# Side-chain swaps in an antibody Fv against a PBS lyase HEAT-like repeat

The target is a PBS lyase HEAT-like repeat from Crocosphaera watsonii: MIYLKQTLFTDDLEICKIIIDLLGNQKCETVRNQSSEILEDFLLSNNPISQEPKIKQKMAVAFGELGNQTAISCLKKLSHDSNKSVKLHAVSGLKKNEH

The starting Fv, with each chain numbered sequentially: VH: EVQLQQSGPELVKPGASVKISCKASGYTFTDYEMNWMKQSPEKSLEWIGEIDPYDGETTDNQKFKAKATLTVDKSSSTAYMQLKSLTSEDSAVYYCARNLFYYWGQGTSVTVSS VL: DIVLTQSPASLAVSLGQRATISCRASESLRRSSVNLLQWYQQKPGQPPKVLIYAASFLYSGVPARFSGSGSGTDFSLNIHPVEEDDIAMYFCQQLASRPWTFGGGTKLEIK

In silico complex, binder last:
């Protein structure tokens, strides 16, 4: 997990997309929780890459798959993003995780 | 459960075109890029390209750019690959797979025969 | 394009023993702290099934007798102990640079 976190904070947009998809597709609950925390840290870091619309879109998808408390909190934040695609993917992620 | 269901086998003549479909279910179709691969009997798998189903944007392997055209239909959650100007070298099994290749279609056999 | 060279092309192993399959890349697959290589198993008439992602991480539901190792340009898939169900083709794939490329495959048989 530390290696995925380190690689996520690269300045390579295409590699970040791959790492976000890897984190969102984790199946083990412990690893899924760690993945949500890693993605939250990235989103809140104000790293220029993490603020790119395509990167935020990928994170919204990943948070929707992970669906834990951390992920839902991040989806709520992303649902107010100025970019239309980011908002729509975040709303979709929230709906996926409704009871 | 994520499923990718491909269209059936194709037997076609040289110079013809074929359009292969890949119908997605069990997830939100627009969330993940769809990839296409070629596997010939004596060759490794080759990546043809990918399409983002949200906006239709493609990234193609240059080797296949003149051969294959990738499209999507969001309303039916279906990705398509059209192969044109077919030759015997295009005879292969073609796969769709969702990024990052954890989910694959069952494959579509294309046979180009005179 | 990054070329992936697998060896051996064919491997026969006794039940219960270790099988080792090599994948060598023409360029480093390391990106920061991760090696972007996947391993697949493919049985006749079926699509590939992922075993290992990021060189060494076991995909969910894959038996622990599968493991991946290596970094940079040299990678290995290990199967220990080998079971009859492991008779298949095995492929490596890189996700470090487009176009994505695959190794030529290794056939595993039981002697």

All structures and binding effects here are computed, and only experiments could confirm them.

Variant 1. Heavy-chain D52E with light-chain Y53L ranks better than the starting design. In CDR-H2, Asp52 forms a salt bridge with the target's Lys54. Glutamate, one methylene longer, keeps the bridge and adds a hydrogen bond to the target's Gln57. The framework residue Tyr53 gives up its packing on the target's Leu22 and its hydrogen bond to Gln26, and leucine makes no steady contact in their place. The longer acid is a plausible source of the gain, though the swaps are not tested separately. Both enter the running best.

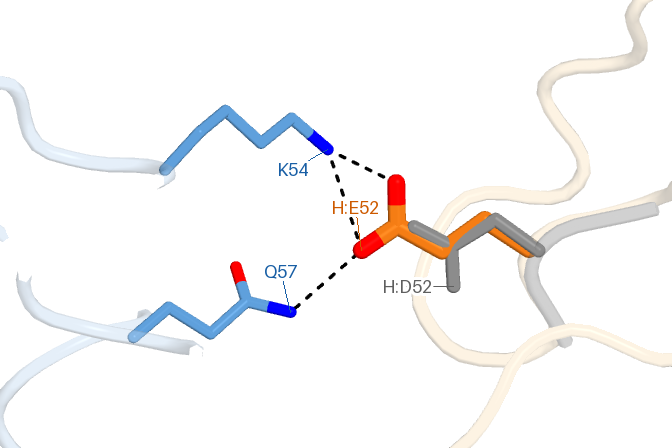
Heavy-chain D52E beside the target's Lys54 and Gln57, with the old side chain in gray, the new one in orange and target residues in blue. Dashes in these pictures mark polar contacts in a single prediction; the text follows the consensus of the predictions, so the two can differ.

Variant 2. Heavy-chain L100V with light-chain L95V ranks far worse than the running best. Leu100 in CDR-H3 lies against the target's Ile18, Asp21 and Leu22, and the shorter valine no longer reaches Ile18. Position 95 in CDR-L3 only grazes Ile18 with either side chain. Poorer coverage of this hydrophobic patch may contribute, as may a change in how CDR-L3 is supported. Both leucines stay.

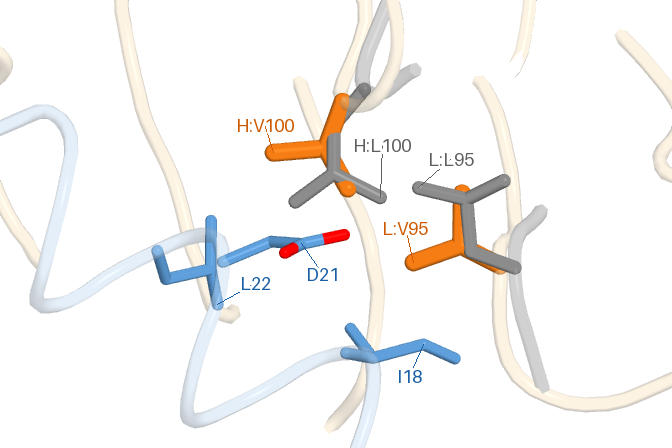
Heavy-chain L100V and light-chain L95V with the target's Ile18, Asp21 and Leu22.

Variant 3. Heavy-chain Y102K with light-chain S60R is expected to hurt badly. In the running best, Tyr102 of CDR-H3 rests on the target's Asn25, and Ser60 of CDR-L2 on its Lys27. The variant cannot be placed reliably on the target, so its contacts are unknown. Arginine beside Lys27 could be repelled, but that is only an inference from the earlier structure. Neither swap is kept.

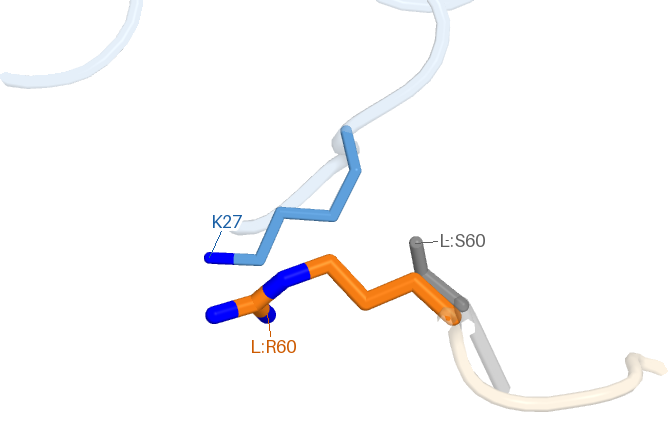
Light-chain S60R near the target's Lys27, with the variant laid onto the earlier design's pose.

Variant 4. Heavy-chain Y32F with light-chain L95P underperforms in silico by a wide margin. Tyr32 in CDR-H1 sits against the target's Val61 and hydrogen-bonds to Glu65. Phenylalanine touches both, but has no hydroxyl to make the bond. Pro95 brushes the target's Ile18 as leucine does, although proline also constrains the backbone. Either the missing bond or a disturbed CDR-L3 could be responsible, and the running best stands.

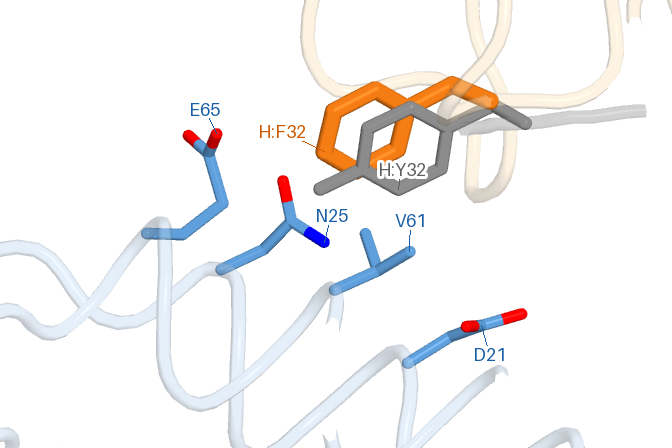
Heavy-chain Y32F with the target's Asp21, Asn25, Val61 and Glu65.

Variant 5. With heavy-chain Y54F and light-chain F57M, the design outperforms the running best in silico. Phe54 in CDR-H2 covers the target's Ser85, Leu88 and His89 just as tyrosine does, so the hydroxyl appears dispensable here. In CDR-L2, Phe57 leans on the target's polar Gln26, whereas the flexible methionine settles against Leu4 and Leu22. That closer match of nonpolar surfaces may explain the gain. Both swaps are carried forward.

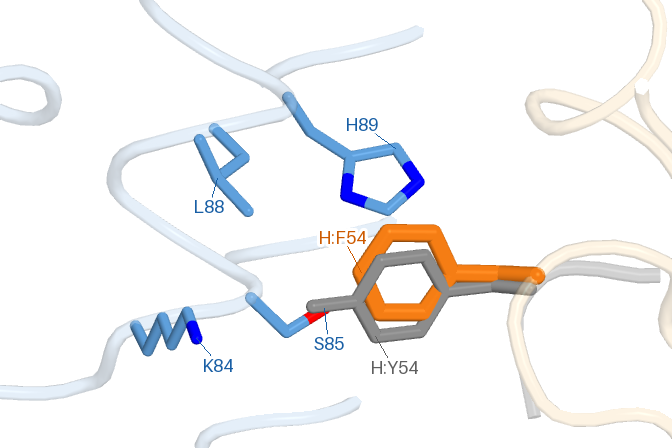
Heavy-chain Y54F with the target's Lys84, Ser85, Leu88 and His89.

Variant 6. Heavy-chain Y102K, now paired with light-chain R31Y, ranks much worse. Lys102 stays against the target's Asn25 and adds a hydrogen bond to it. In CDR-L1, Tyr31 preserves arginine's packing on the target's Ile15 and gains a backbone hydrogen bond to Thr7. Elsewhere, some contacts appear, but heavy-chain Arg98 loses its bond to Asn25 and heavy-chain Leu100 slips off the target's Ile18. The contacts do not clearly account for so large a drop, and both swaps are discarded.

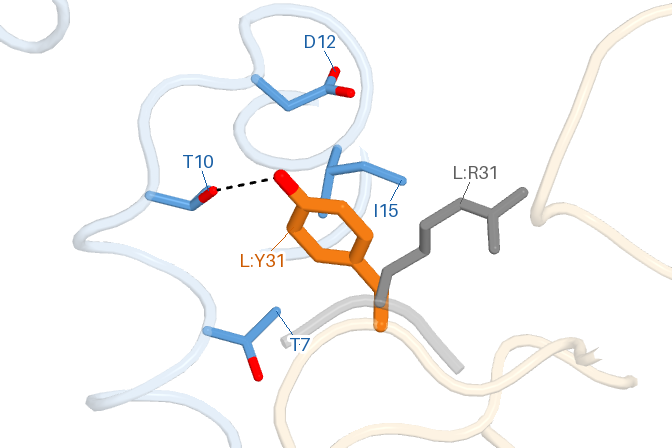
Light-chain R31Y with the target's Thr7, Thr10, Asp12 and Ile15.

Variant 7. Light-chain R31V and A96V together are expected to hurt. Val31 keeps the contact with the target's Ile15, and adds packing and a backbone hydrogen bond at Thr7. Position 96 in CDR-L3 remains at the fringe of Ile15. Across the site, heavy-chain Glu52 loses its hydrogen bond to the target's Gln57. That loss might matter, as might removing a positive charge near the target's acidic Asp12 and Glu14. The running best is unchanged.

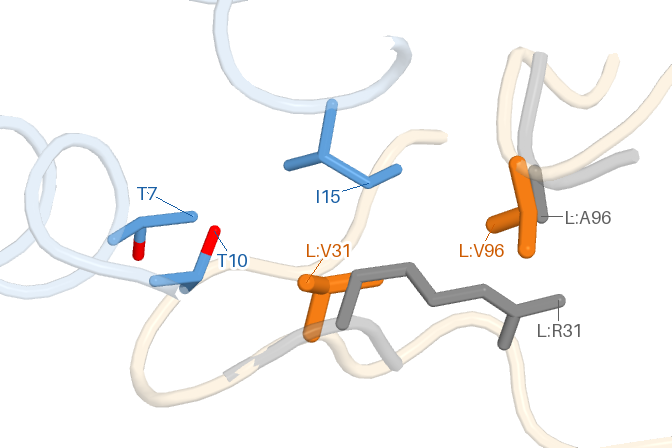
Light-chain R31V and A96V with the target's Thr7, Thr10 and Ile15.

Variant 8. Combining heavy-chain F54D with light-chain R31H ranks worse. Asp54 replaces the ring's broad packing with hydrogen bonds to the target's Ser85 and His89, leaving Leu88 behind. His31 touches the target's Thr10, Asp12 and Ile15 and makes a backbone bond to Thr7. Heavy-chain Asp31 gains a bond to His89, while heavy-chain Glu52 and Arg98 lose theirs to the target's Gln57 and Asn25. The new polar contacts may not repay the cost of stripping water from a carboxylate and giving up the ring. Neither swap survives.

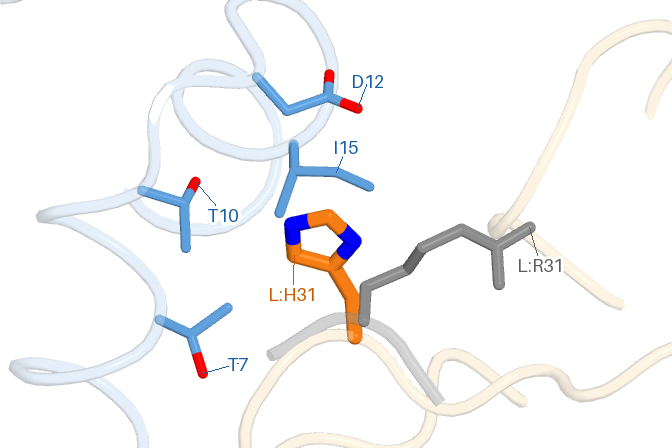
Light-chain R31H with the target's Thr7, Thr10, Asp12 and Ile15.

Variant 9. Heavy-chain F54D with light-chain M57N underperforms in silico. Asp54 now bonds only to the target's Ser85, and Asn57 abandons methionine's contacts with the target's Leu4 and Leu22. Heavy-chain Glu52 trades its bond to the target's Gln57 for a salt bridge with Lys17. Both swaps put small polar groups where nonpolar ones cover target leucines, which probably explains the result. Phe54 and Met57 remain.

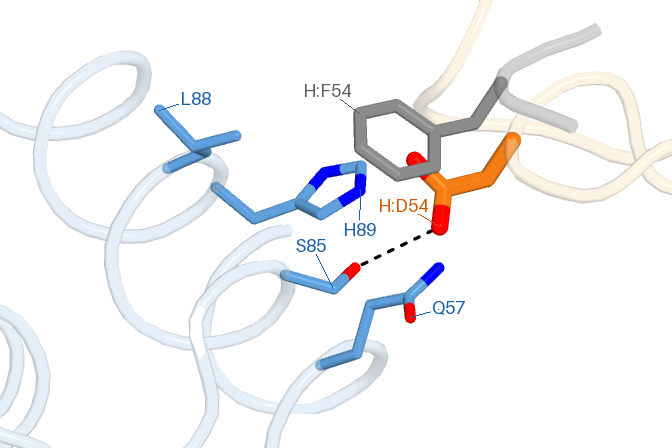
Heavy-chain F54D with the target's Gln57, Ser85, Leu88 and His89.

Variant 10. Heavy-chain Y103R with light-chain M57F ranks far below the running best. Tyr103 in CDR-H3 only skims the target's Lys27, and arginine finds no lasting partner. The restored Phe57 has none either, so methionine's packing on the target's Leu4 and Leu22 is lost, although light-chain Leu53 now meets Leu22. This fits a preference for methionine, but arginine near Lys27, or the loss of a loop-supporting tyrosine, could also be costly. Both swaps are dropped.

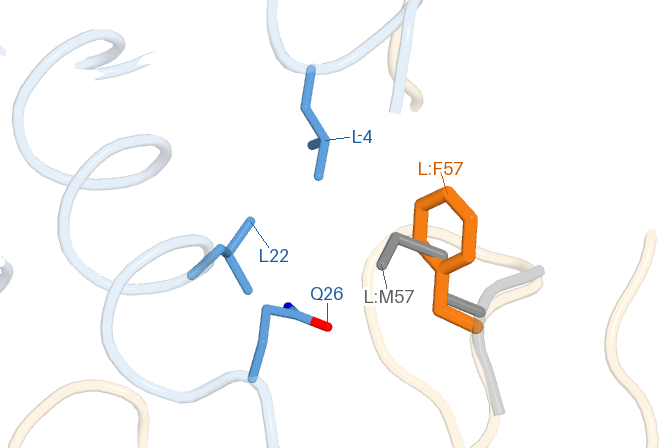
Light-chain M57F with the target's Leu4, Leu22 and Gln26.

Variant 11. Heavy-chain D31S with light-chain L36N is expected to hurt severely. In the running best, Asp31 of CDR-H1 touches the target's Val61 and forms a salt bridge with Lys96, despite lying near the like-charged Glu65. Leu36 of CDR-L1 sits on the target's Ile18. No dependable bound structure emerges for the variant. Removing a charge pair and a hydrophobic contact together could explain this, and neither swap is retained.

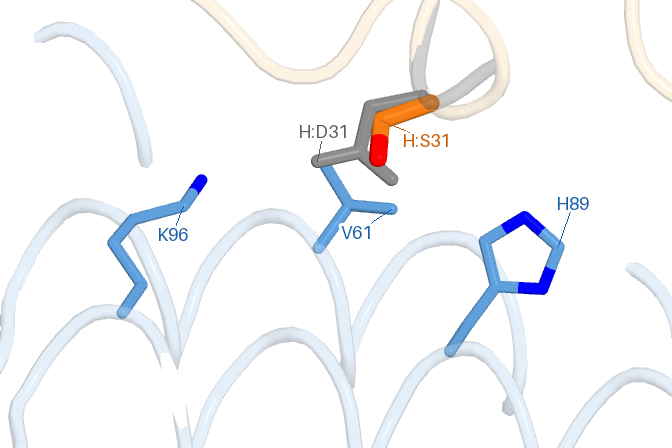
Heavy-chain D31S, with the variant laid onto the earlier design's pose, near the target's Val61, His89 and Lys96.

Variant 12. The heavy-chain pair D31E and N99D ranks worse. Glu31 keeps the contacts with the target's Val61 and Lys96, reaches His89 and hydrogen-bonds to Ser92. In CDR-H3, Asn99 has only a marginal contact with the target's Asp21. Aspartate gains a salt bridge with the target's Lys58 but brings negative charge close to Asp21. That repulsion may outweigh the gains, especially as heavy-chain Phe54 also leaves the target's Leu88. The running best holds.

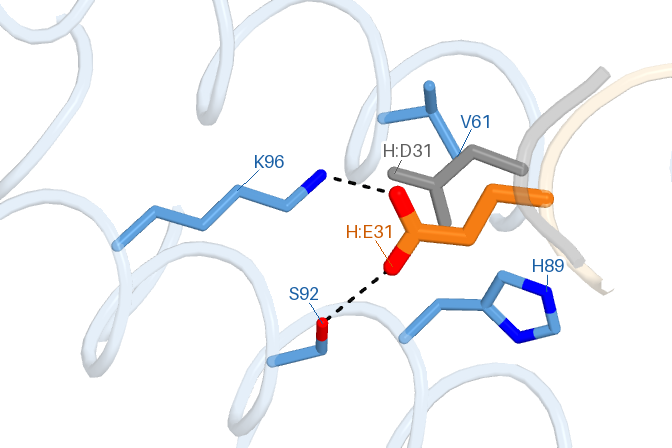
Heavy-chain D31E with the target's Val61, His89, Ser92 and Lys96.

Variant 13. Heavy-chain Y102S with light-chain W100K is expected to help. Neither new residue holds a steady contact: Ser102 gives up the target's Asn25, and Lys100 in CDR-L3 loses tryptophan's light touch on Ile18. Instead, heavy-chain Tyr32 now packs against the target's Asp21 and hydrogen-bonds to Asn25, a bond that heavy-chain Arg98 loses. Heavy-chain Glu50 also comes near the like-charged Glu14 of the target. Removing bulky rings may let the loops seat differently, so the benefit is probably indirect. Both swaps join the running best.

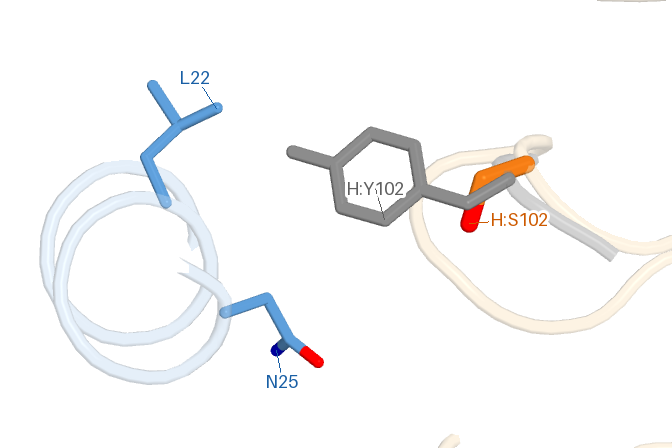
Heavy-chain Y102S with the target's Leu22 and Asn25.

Variant 14. Heavy-chain E57D with light-chain S32R ranks about the same. Either acid at this CDR-H2 position forms a salt bridge with the target's Lys54. In CDR-L1, Arg32 keeps serine's contact with the target's Thr7, extends to Thr10 and hydrogen-bonds to the backbone of Phe9. Heavy-chain Tyr32, however, comes off the target's Asp21. Gains and losses may cancel, and the swaps are not adopted.

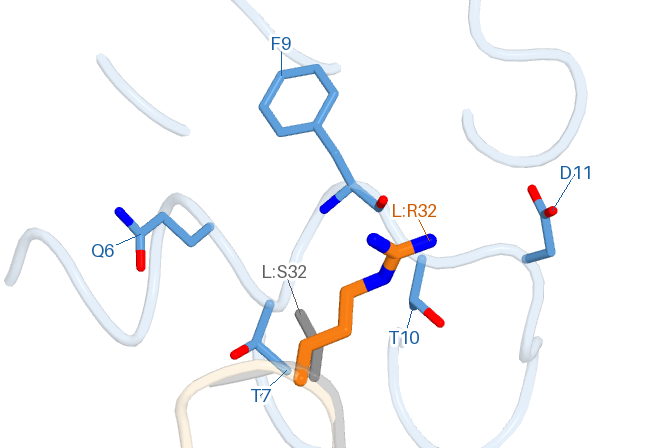
Light-chain S32R with the target's Gln6, Thr7, Phe9, Thr10 and Asp11.

Variant 15. Heavy-chain Y32N with light-chain S33N underperforms in silico. In CDR-L1, Asn33 reproduces serine's contacts with the target's Tyr3, Gln6 and Thr7. Asn32, by contrast, loses tyrosine's packing on the target's Asp21 and Val61 and its hydrogen bonds to Asn25 and Glu65. Heavy-chain Asn99 gains a bond to Asp21, and heavy-chain Leu100 trades the target's Ile18 for Asn25. The missing tyrosine is the likelier cause, and both swaps are left behind.

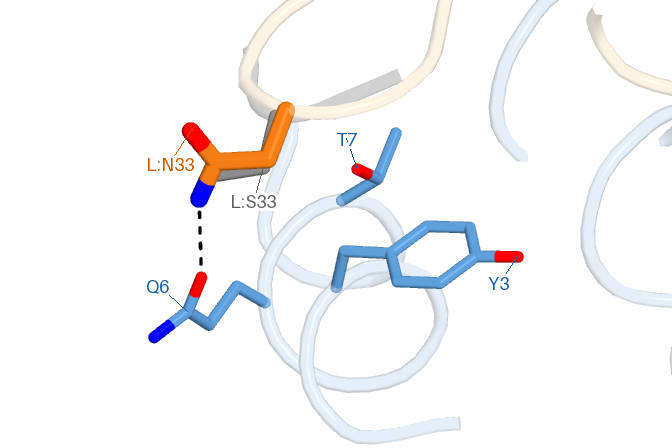
Light-chain S33N with the target's Tyr3, Gln6 and Thr7.

Variant 16. Heavy-chain E52D and L100G together rank worse. Asp52 retains the salt bridge with the target's Lys54, but loses the packing against it and the hydrogen bond to Gln57. Glycine has no side chain to cover the target's Ile18, Asp21 and Leu22. Heavy-chain Thr30 also loses a backbone bond to the target's His89. Both positions seem to need their reach, though their shares of the loss cannot be separated. Neither swap is kept.

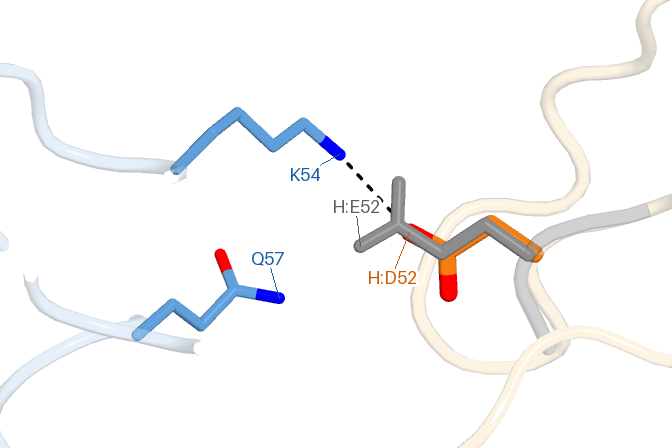
Heavy-chain E52D with the target's Lys54 and Gln57.

The best design overall is variant 13, which carries heavy-chain D52E, Y54F and Y102S and light-chain Y53L, F57M and W100K. It ranks far better than the start, and its interface is predicted with confidence.

Its sequence is: VH: EVQLQQSGPELVKPGASVKISCKASGYTFTDYEMNWMKQSPEKSLEWIGEIEPFDGETTDNQKFKAKATLTVDKSSSTAYMQLKSLTSEDSAVYYCARNLFSYWGQGTSVTVSS VL: DIVLTQSPASLAVSLGQRATISCRASESLRRSSVNLLQWYQQKPGQPPKVLILAASMLYSGVPARFSGSGSGTDFSLNIHPVEEDDIAMYFCQQLASRPKTFGGGTKLEIK

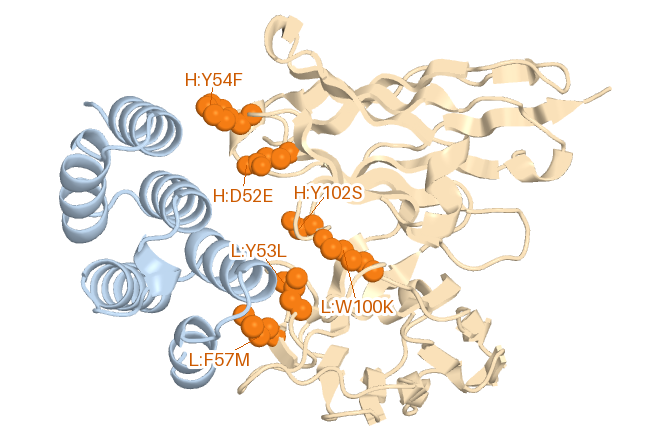
The whole final complex, with the target in pale blue, the binder in pale orange and the side chains that differ from the start as orange spheres.

Because the swaps come in pairs, what this target wants at any one position remains an inference. The predictions favor nonpolar cover for the target's Ile15, Ile18 and Leu22, supplied by heavy-chain Leu100 and light-chain Leu36 and Leu53. They also favor phenylalanine at heavy-chain 54 over the target's Leu88 and His89, and methionine at light-chain 57, although it makes no steady contact in the final model. Heavy-chain 32 seems to need tyrosine, whose ring and hydroxyl allow both packing and hydrogen bonding.

Acids suit the target's lysines: heavy-chain Glu52, Asp55 and Glu57 surround Lys54, and heavy-chain Glu33 pairs with Lys58. Light-chain Arg98 meets the target's Glu14, while light-chain Ser32, Ser33 and Val34 fit against the target's first helix. Serine at heavy-chain 102 and lysine at light-chain 100 are favored as a pair.

The predictions argue against shrinking heavy-chain Leu100, making the nonpolar contacts polar, adding acid beside the target's Asp21, or placing lysine at heavy-chain 102. Every variant that replaces light-chain Arg31 or Leu95 also ranks worse, even when the new residue makes more contacts.